The target was a bacterial HTH arsR-type domain-containing protein.

Target sequence: MKNPARAAALFHALADQTRLDILDELRGGECCVCELTDHLQAGQSRLSFHLKVLKDAGVIVDRRDGRWMYYSLNTDVIEELSGLVESFRLQKRSRRAASCG

Starting minibinder: SLEELLAIGDASDAVDAAFAIAAENGGDYDLLFDVFDRLPDELSPEERRRRGERMARLQGFPDKAEEFGRLFEALPERREEIFDEDPARYRQ

A model of the two together, with the target as the first chain:
């Protein structure tokens, strides 16, 4: 792992059920705050807190259109996360005779 | 429980009790958000700021405490960005 501090920050941003629910809603495309509030039945403080956590980590991006805030997944960071998880896959080992097992 | 915390009667005391419960239970912050969302207009801006700062520290974002404090301080003023009652622009 080339940057464990960044990896830890990204996984920390995902380590909450509400934040995972937000990401699941955004899989279908861009959502405004009203859609997130309605679908998650989340109050203002809860949603504002979690959106800021995800945005500060770069996992989501925002776009303003007039008075409306829209959020979407940051595809570059989602790909980065996918690569981090994939890097933990078991490597094919030669099963050397001097191994610990 | 949420009902017990809301029965305390004083919003500041109710929020402080919710923080104590979250700290004892290893970070169950859902109840804390629920209490805060039911009572935000009963807290002064400074009380909201301090509690936003504390929330950030407890959830593992101490370097962002000041930013979260300003976020919570401004929540009532930002209601139209988050809770606009005319969603037709995005649902049509």
């Amino acid at each position: 792992m080339k940057n464990p501090a960044r990896a830890a920050a990204l996984f920390h941003a995902l380590a909450d059920q509400t934040r995972l629910d937000i990401l699941d809603e955004l899989r279908g495309g861009e959502c405004c705050v009203c859609e997130l509030t309605d679908h998650l039945q989340a109050g203002q403080s809860r949603l504002s807190f979690h959106l800021k956590v995800l945005k500060d980590a770069g996992v989501i991006v925002d776009r303003r259109d007039g008075r409306w805030m829209y959020y979407s997944l940051n595809t570059d960071v989602i790909e980065e996360l996918s690569g981090l998880v994939e890097s933990f896959r078991l490597q094919k080992r030669s099963r050397r005779a001097a191994s610990c097992g | 429980s949420l009902e017990e915390l809301l029965a305390i009667g004083d919003a500041s005391d109710a929020v402080d009790a919710a923080f104590a419960i979250a700290a004892e239970n290893g970070g169950d912050y859902d109840l804390l958000f629920d209490v805060f969302d039911r009572l935000p207009d009963e807290l002064s801006p400074e009380e909201r700021r301090r509690r936003g700062e504390r929330m950030a520290r407890l959830q593992g974002f101490p370097d962002k405490a000041e930013e979260f404090g300003r976020l919570f301080e401004a929540l009532p003023e930002r209601r139209e960005e988050i809770f606009d009652e005319d969603p037709a622009r995005y649902r049509q």

All structures and binding effects described here were predicted by computation, not measured.

## Step 1: F68→L and L75→R

In binder helix 5, F68 lay against target F49, K52 and V53, while L75 contacted Q44 and S45. Editing them to leucine and arginine gave a much worse predicted binder than the starting design, which remained the reference. No reliable pose emerged. Losing the ring or adding a charge could each have been responsible.

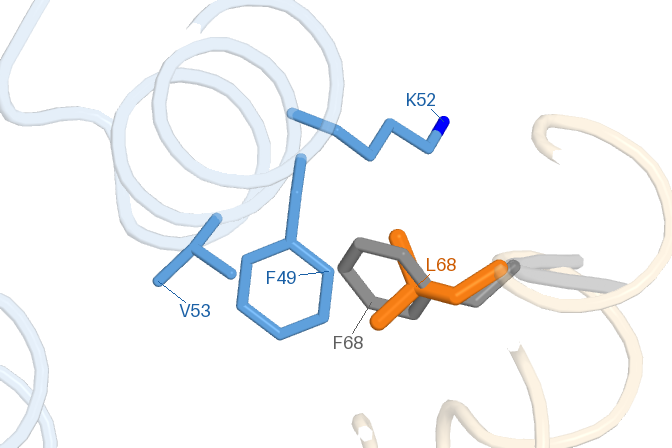
F68→L near target F49, K52 and V53, with the old side chain gray, the new one orange and target residues blue. Only one of the repeated predictions is pictured each time, with dashes for its possible hydrogen bonds; the text follows the consensus of the predictions, so the two can differ.

## Step 2: F33→S

The binder was altered by F33→S, removing a helix 3 ring that rested on target S45, R46 and F49. Its predicted grip was greatly loosened, and its placement became uncertain. Serine was probably too small and polar to cover this surface.

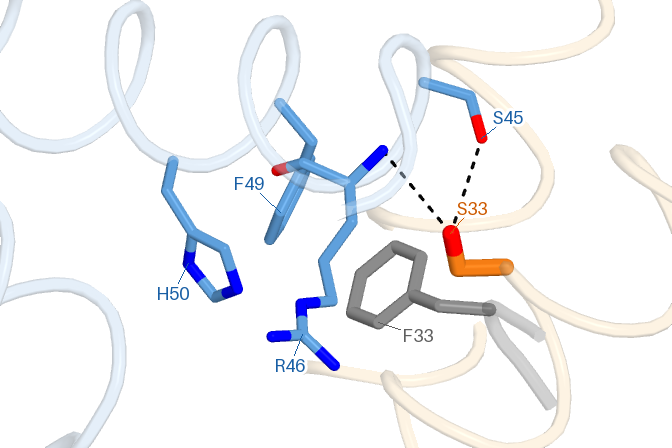
F33→S with target S45, R46, F49 and H50.

## Step 3: D30→E and Y90→H

Binder D30, in helix 3, formed a salt bridge and a backbone hydrogen bond with target R46; loop residue Y90 had no consistent partner. In the D30→E, Y90→H variant, the modelled hold was essentially unchanged, and the reference stayed. Glutamate preserved both links but approached the like-charged target D16. Histidine packed and hydrogen-bonded with target W68 and Y70, without evident net benefit.

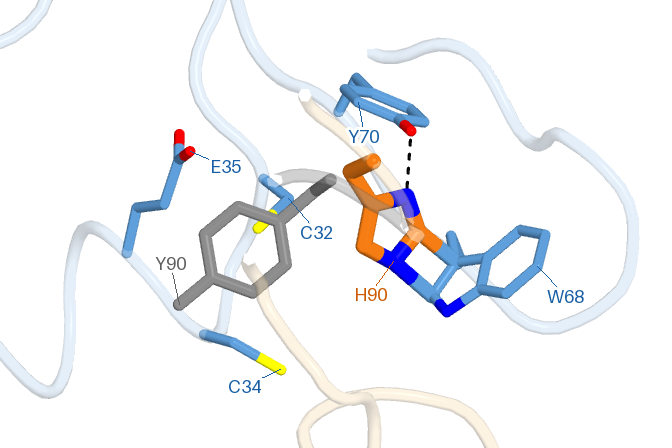
Y90→H with target C32, C34, E35, W68 and Y70.

## Step 4: G60→L and R78→H

The backbone of binder loop residue G60 hydrogen-bonded to target H12, and R78 in helix 5 grazed target Q44. All told, the G60→L, R78→H variant was predicted to bind more weakly. The hydrogen bond disappeared, and both new residues only brushed the target. The loop may have needed glycine's flexibility, though neither edit was tested alone.

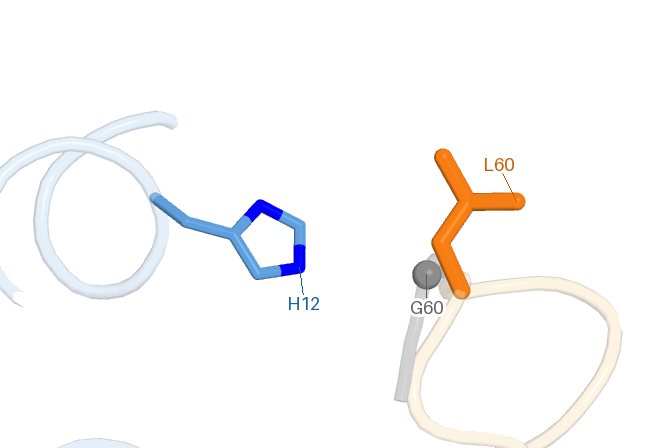
G60→L beside target H12.

## Step 5: F61→Y

Next came F61→Y, at a binder loop residue lying against target H12 and V53. Binding rose, per the model, and the variant became the reference. Tyrosine kept both contacts, and binder D37 gained packing on target Q44, although G60 lost its bond to H12. The hydroxyl may have suited this partly polar site, but the contacts did not clearly explain the gain.

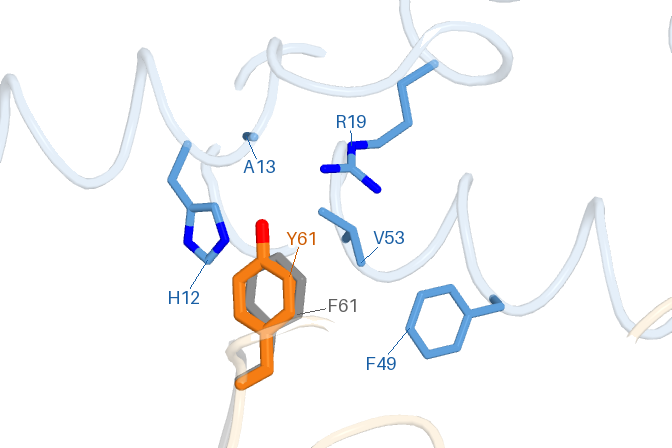
F61→Y with target H12, A13, R19, F49 and V53.

## Step 6: D41→F

D41, in binder helix 3, made no lasting contact with the target. For the complex, D41→F was predicted to be a strongly affinity-reducing change. Phenylalanine found no partner either, so direct contacts offered no explanation.

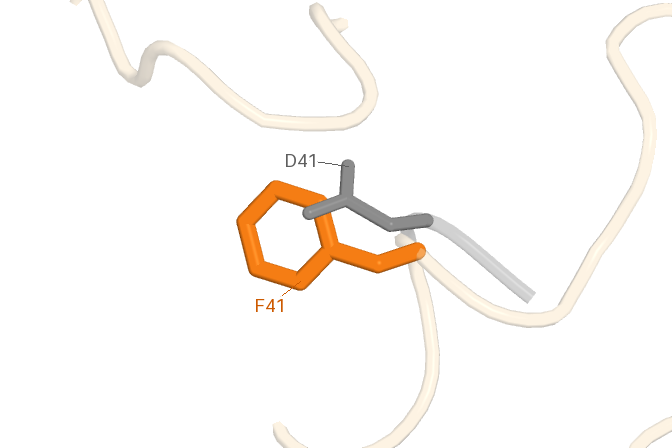
D41→F, with no target residue near enough to draw.

## Step 7: F33→D

Binder F33 covered target S45, R46, F49 and H50 in the reference, and its backbone hydrogen-bonded to S45. Replacing it with aspartate gave a far worse predicted binder, with no dependable pose. As with serine, the likely cause was loss of the broad nonpolar ring, for which a negative charge near target R46 was no substitute.

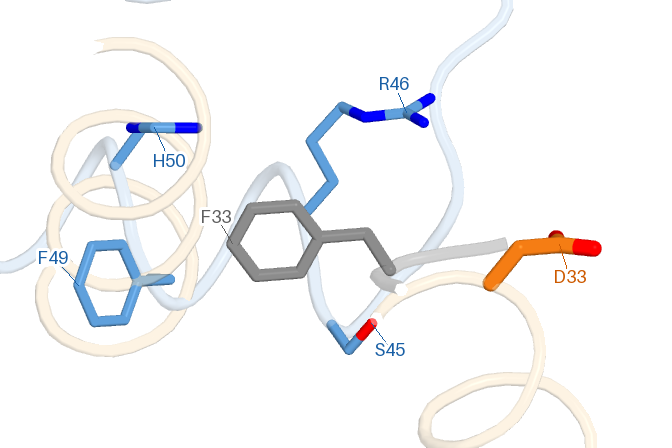
F33→D laid onto the earlier pose, with target S45, R46, F49 and H50.

## Step 8: D30→Y and F33→W

The binder was altered by D30→Y and F33→W, replacing a salt-bridge partner of target R46 and the ring over target S45, R46, F49 and H50. Its computed grip was sharply loosened, and it could not be placed with confidence. Tyrosine gave up the charge and tryptophan may have been too bulky; their effects could not be separated.

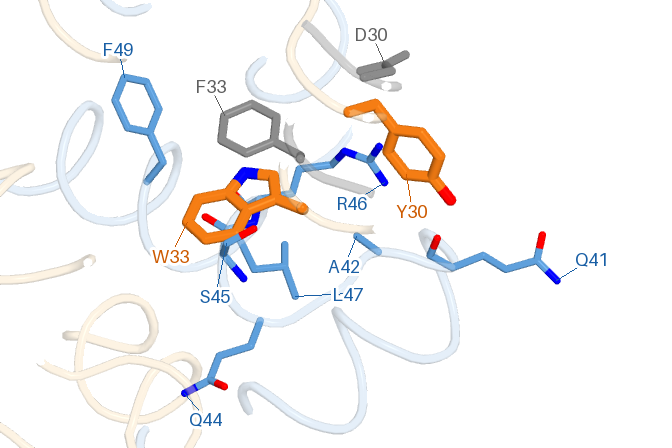
D30→Y and F33→W laid onto the earlier pose, with target residues including S45, R46 and F49.

## Step 9: P40→L and R57→E

Neither P40 in binder helix 3 nor R57 in helix 4 had a regular target contact. In the P40→L, R57→E variant, the predicted hold was stronger, and both edits joined F61→Y in the new reference. L40 packed against target Q44, while E57 stayed clear of the target. Binder Y61 and R79 gained hydrogen bonds to target H12 and Q44, respectively, as D30 and D37 lost some packing. Leucine may have added surface or steadied the helix, but the credit belonged to the pair.

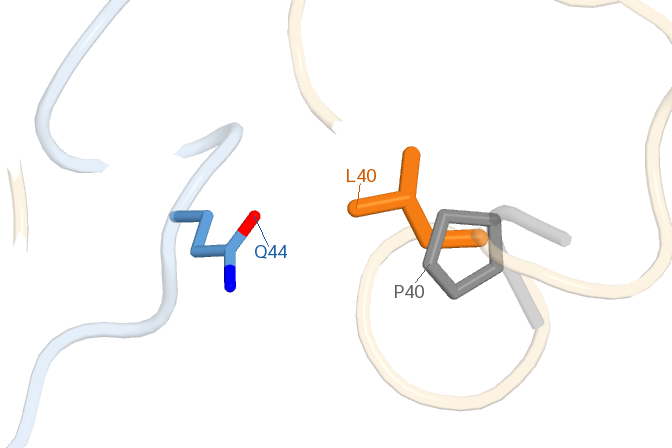
P40→L beside target Q44.

## Step 10: L71→M and D84→I

Binder L71, in helix 5, rested on target S48 and K52, and loop residue D84 skimmed target C34 and W68. All told, the L71→M, D84→I variant was expected to bind about as well as the reference, which was retained. M71 also reached target F49, and I84 met target R67. Flexible methionine apparently fitted leucine's place, but the added contacts brought no net advantage.

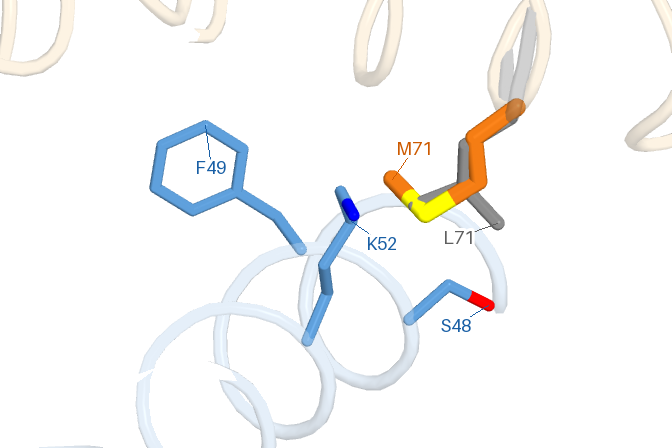
L71→M with target S48, F49 and K52.

## Step 11: A88→E

A88→E was tried at a binder loop position with no settled target contact. Binding held steady, per the model, and the edit was not kept. Glutamate also found no partner, probably leaving its charge in solvent.

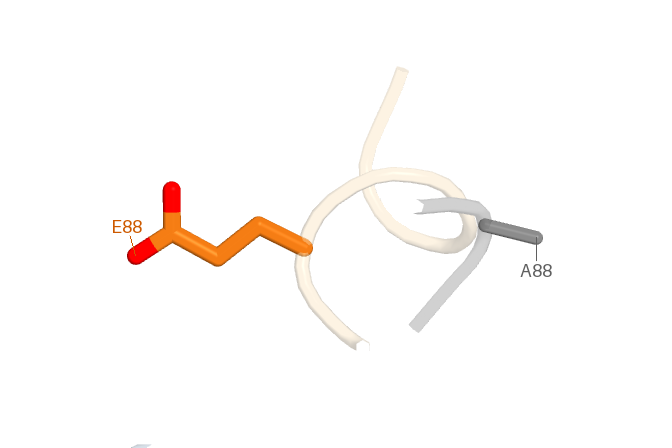
A88→E, with the old binder laid onto the new pose and no target residue near enough to draw.

## Step 12: D37→E and L71→F

Binder D37, in helix 3, packed on target G43 and S45 and hydrogen-bonded to the Q44 and S45 backbone and the S45 side chain. L71 touched target S48 and K52. Together, D37→E and L71→F were a strongly affinity-reducing change in the prediction. E37 kept the S45 bonds but lost the Q44 bond and its packing, while F71 added contact with target F49. Binder D30, F33 and F36 also lost contacts, suggesting that one or both larger side chains disturbed the seating of helix 3.

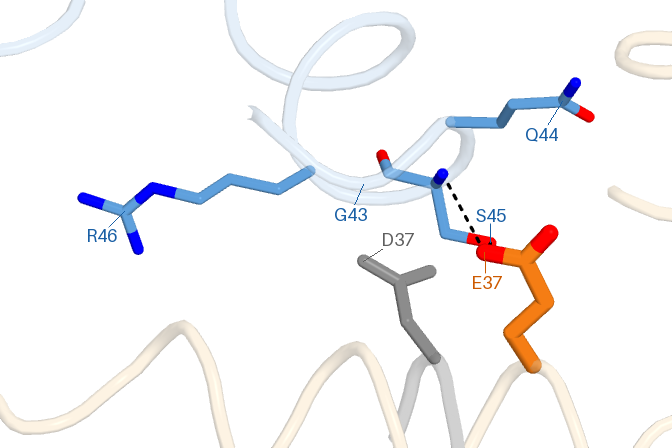
D37→E with target G43, Q44, S45 and R46.

## Step 13: F68→W

Binder F68 sat against target F49, K52 and V53. Editing it to tryptophan gave a much worse predicted binder. W68 of the binder kept those contacts and hydrogen-bonded to target D56, but the pose shifted, and binder F33, F36 and D37 each lost some packing. The larger ring probably fitted only by displacing the rest of the interface.

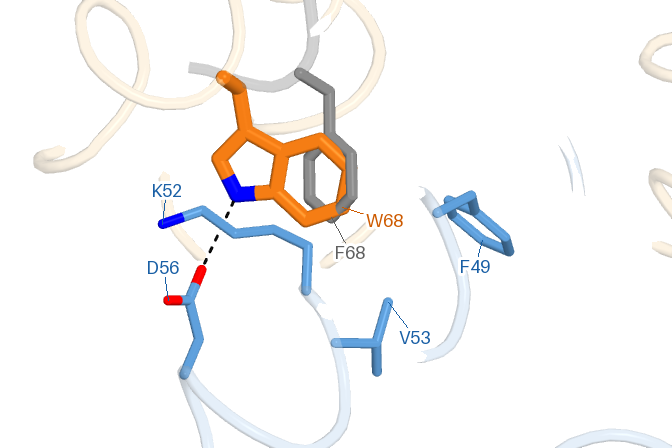
F68→W with target F49, K52, V53 and D56.

## Step 14: M55→I

The binder was altered by M55→I, at a helix 4 residue touching target F49. Its modelled grip stayed much as it was, and so the reference stood. Isoleucine still met F49, while helix 3 traded a few contacts. Either nonpolar side chain seemed adequate against this ring.

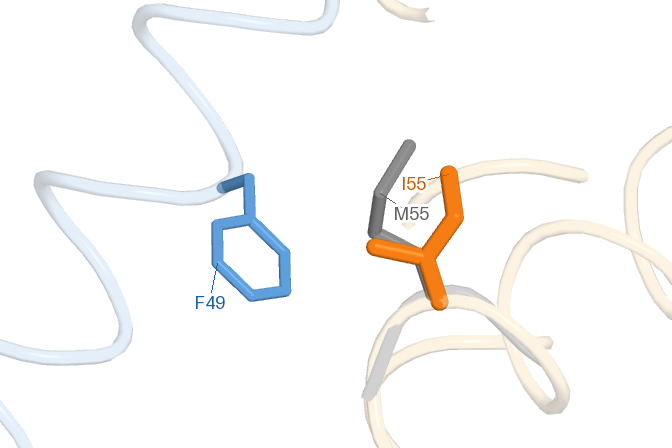
M55→I beside target F49.

## Step 15: G60→T and F83→Q

Binder G60 now only brushed target H12, whereas F83 in helix 5 lay on target V33, Q44 and L47. In the G60→T, F83→Q variant, the predicted hold was weaker. T60 hydrogen-bonded to H12, but Q83 merely grazed target C34, and binder R79 lost Q44. Uncovering the nonpolar patch was a plausible cause, though replacing glycine may also have contributed.

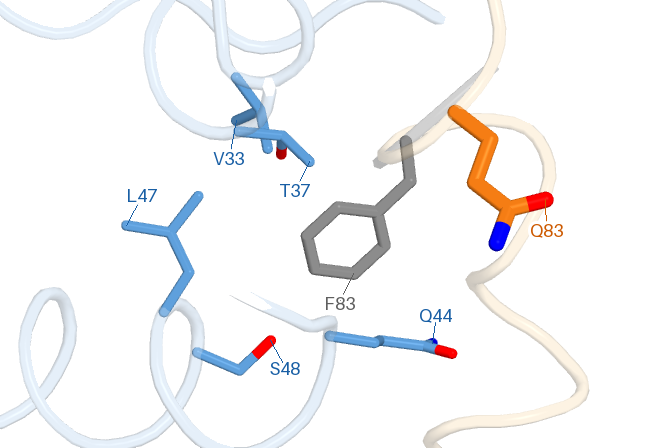
F83→Q with target V33, T37, Q44, L47 and S48.

## Step 16: D37→L

D37→L replaced the binder carboxylate that hydrogen-bonded to target Q44 and S45. All told, the variant was predicted to bind far more weakly, and no trustworthy pose was found. Leucine's side chain could not accept hydrogen bonds, and probably left the target's backbone groups there unsatisfied.

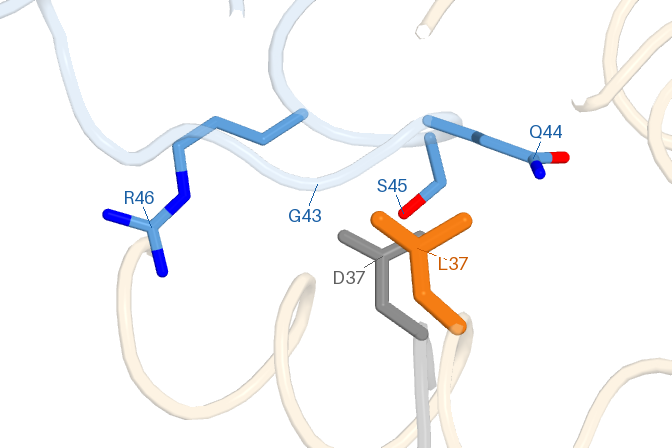
D37→L laid onto the earlier pose, with target G43, Q44, S45 and R46.

## Step 17: Y90→M

Y90→M was tried near the binder's C-terminus, where tyrosine made only glancing contact with target C34. Binding held steady, per the model, leaving the reference in place. Methionine had no persistent partner. Taken with the earlier histidine variant, this suggested a position that contributed little.

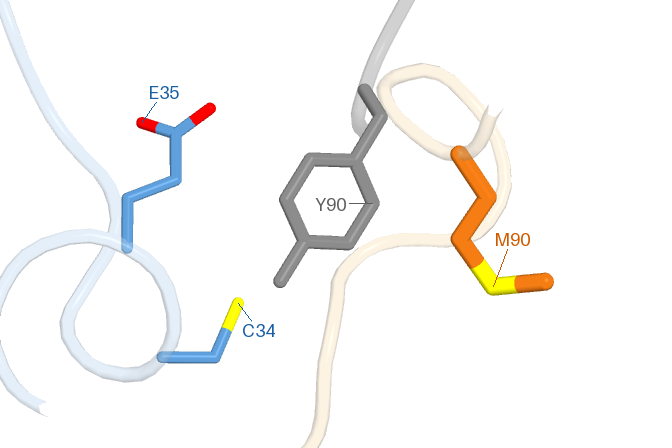
Y90→M with target C34 and E35.

## Step 18: D84→E

Binder D84 lightly touched target C34 and W68. For the complex, D84→E was computed to be a roughly affinity-neutral change and was not adopted. Glutamate made the same faint contacts. Since the isoleucine variant had fared similarly, neither charge nor length seemed important here.

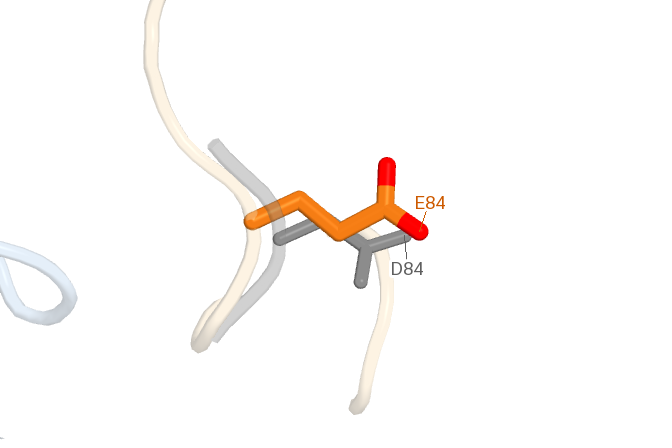
D84→E, with no target residue near enough to draw.

## Step 19: Q59→M and K64→F

Binder Q59, in helix 4, packed on target F49 and made a backbone hydrogen bond with H12; loop residue K64 formed a salt bridge with target D56. Q59→M with K64→F gave a far worse predicted binder. M59 kept F49 but lost the H12 bond, and F64 scarcely reached D56. Binder Y61 shifted its hydrogen bonding to the target's H12 backbone and R19. The missing salt bridge was a likely cost, although the edits were not separated.

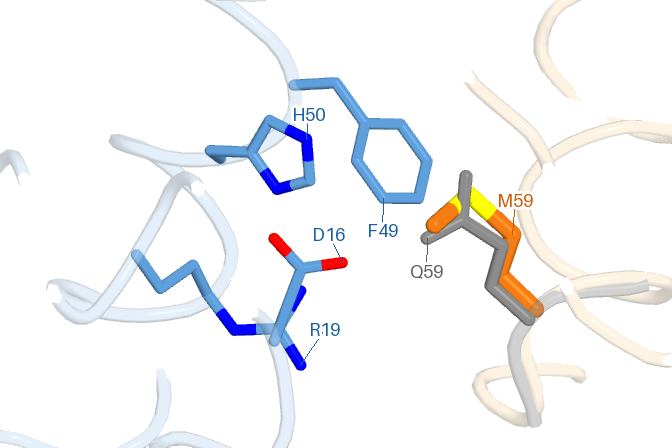
Q59→M with target D16, R19, F49 and H50.

## The final design

The best design was the reference from step 9, carrying P40→L, R57→E and F61→Y. It had a confidently modelled interface and was predicted to bind far better than the start.

Final minibinder: SLEELLAIGDASDAVDAAFAIAAENGGDYDLLFDVFDRLLDELSPEERRRRGERMAELQGYPDKAEEFGRLFEALPERREEIFDEDPARYRQ

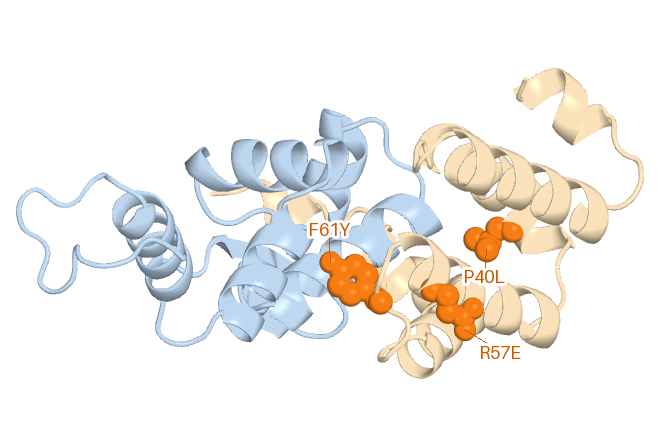
The final complex, with the target pale blue, the binder pale orange and the side chains changed from the start as orange spheres.

## What the predictions favored

The interface centered on the target helix running from Q44 to D56. The predictions favored phenylalanine at binder positions 33 and 68, both against target F49; every variant with a smaller or larger residue at either was much worse. They also favored a short hydrogen-bond acceptor, aspartate, at binder 37 for target Q44 and S45.

Around this core, the best design paired binder D30 and D34 with target R46, E67 with target K52, and K64 with target D56. It placed Y61 against target H12 and V53, L40 beside target Q44, and F83 over target V33 and L47. Apart from Y61, these choices were tested only in combination or not at all.

Binder 55 and 71 tolerated similar aliphatic side chains, and edits at 84, 88 and 90 changed little. The predictions argued against added bulk in the core, against phenylalanine at binder 41 and, less certainly, against replacing binder G60 or giving up a salt bridge. An extra contact was no guarantee of better predicted binding, especially when helix 3 lost its fit.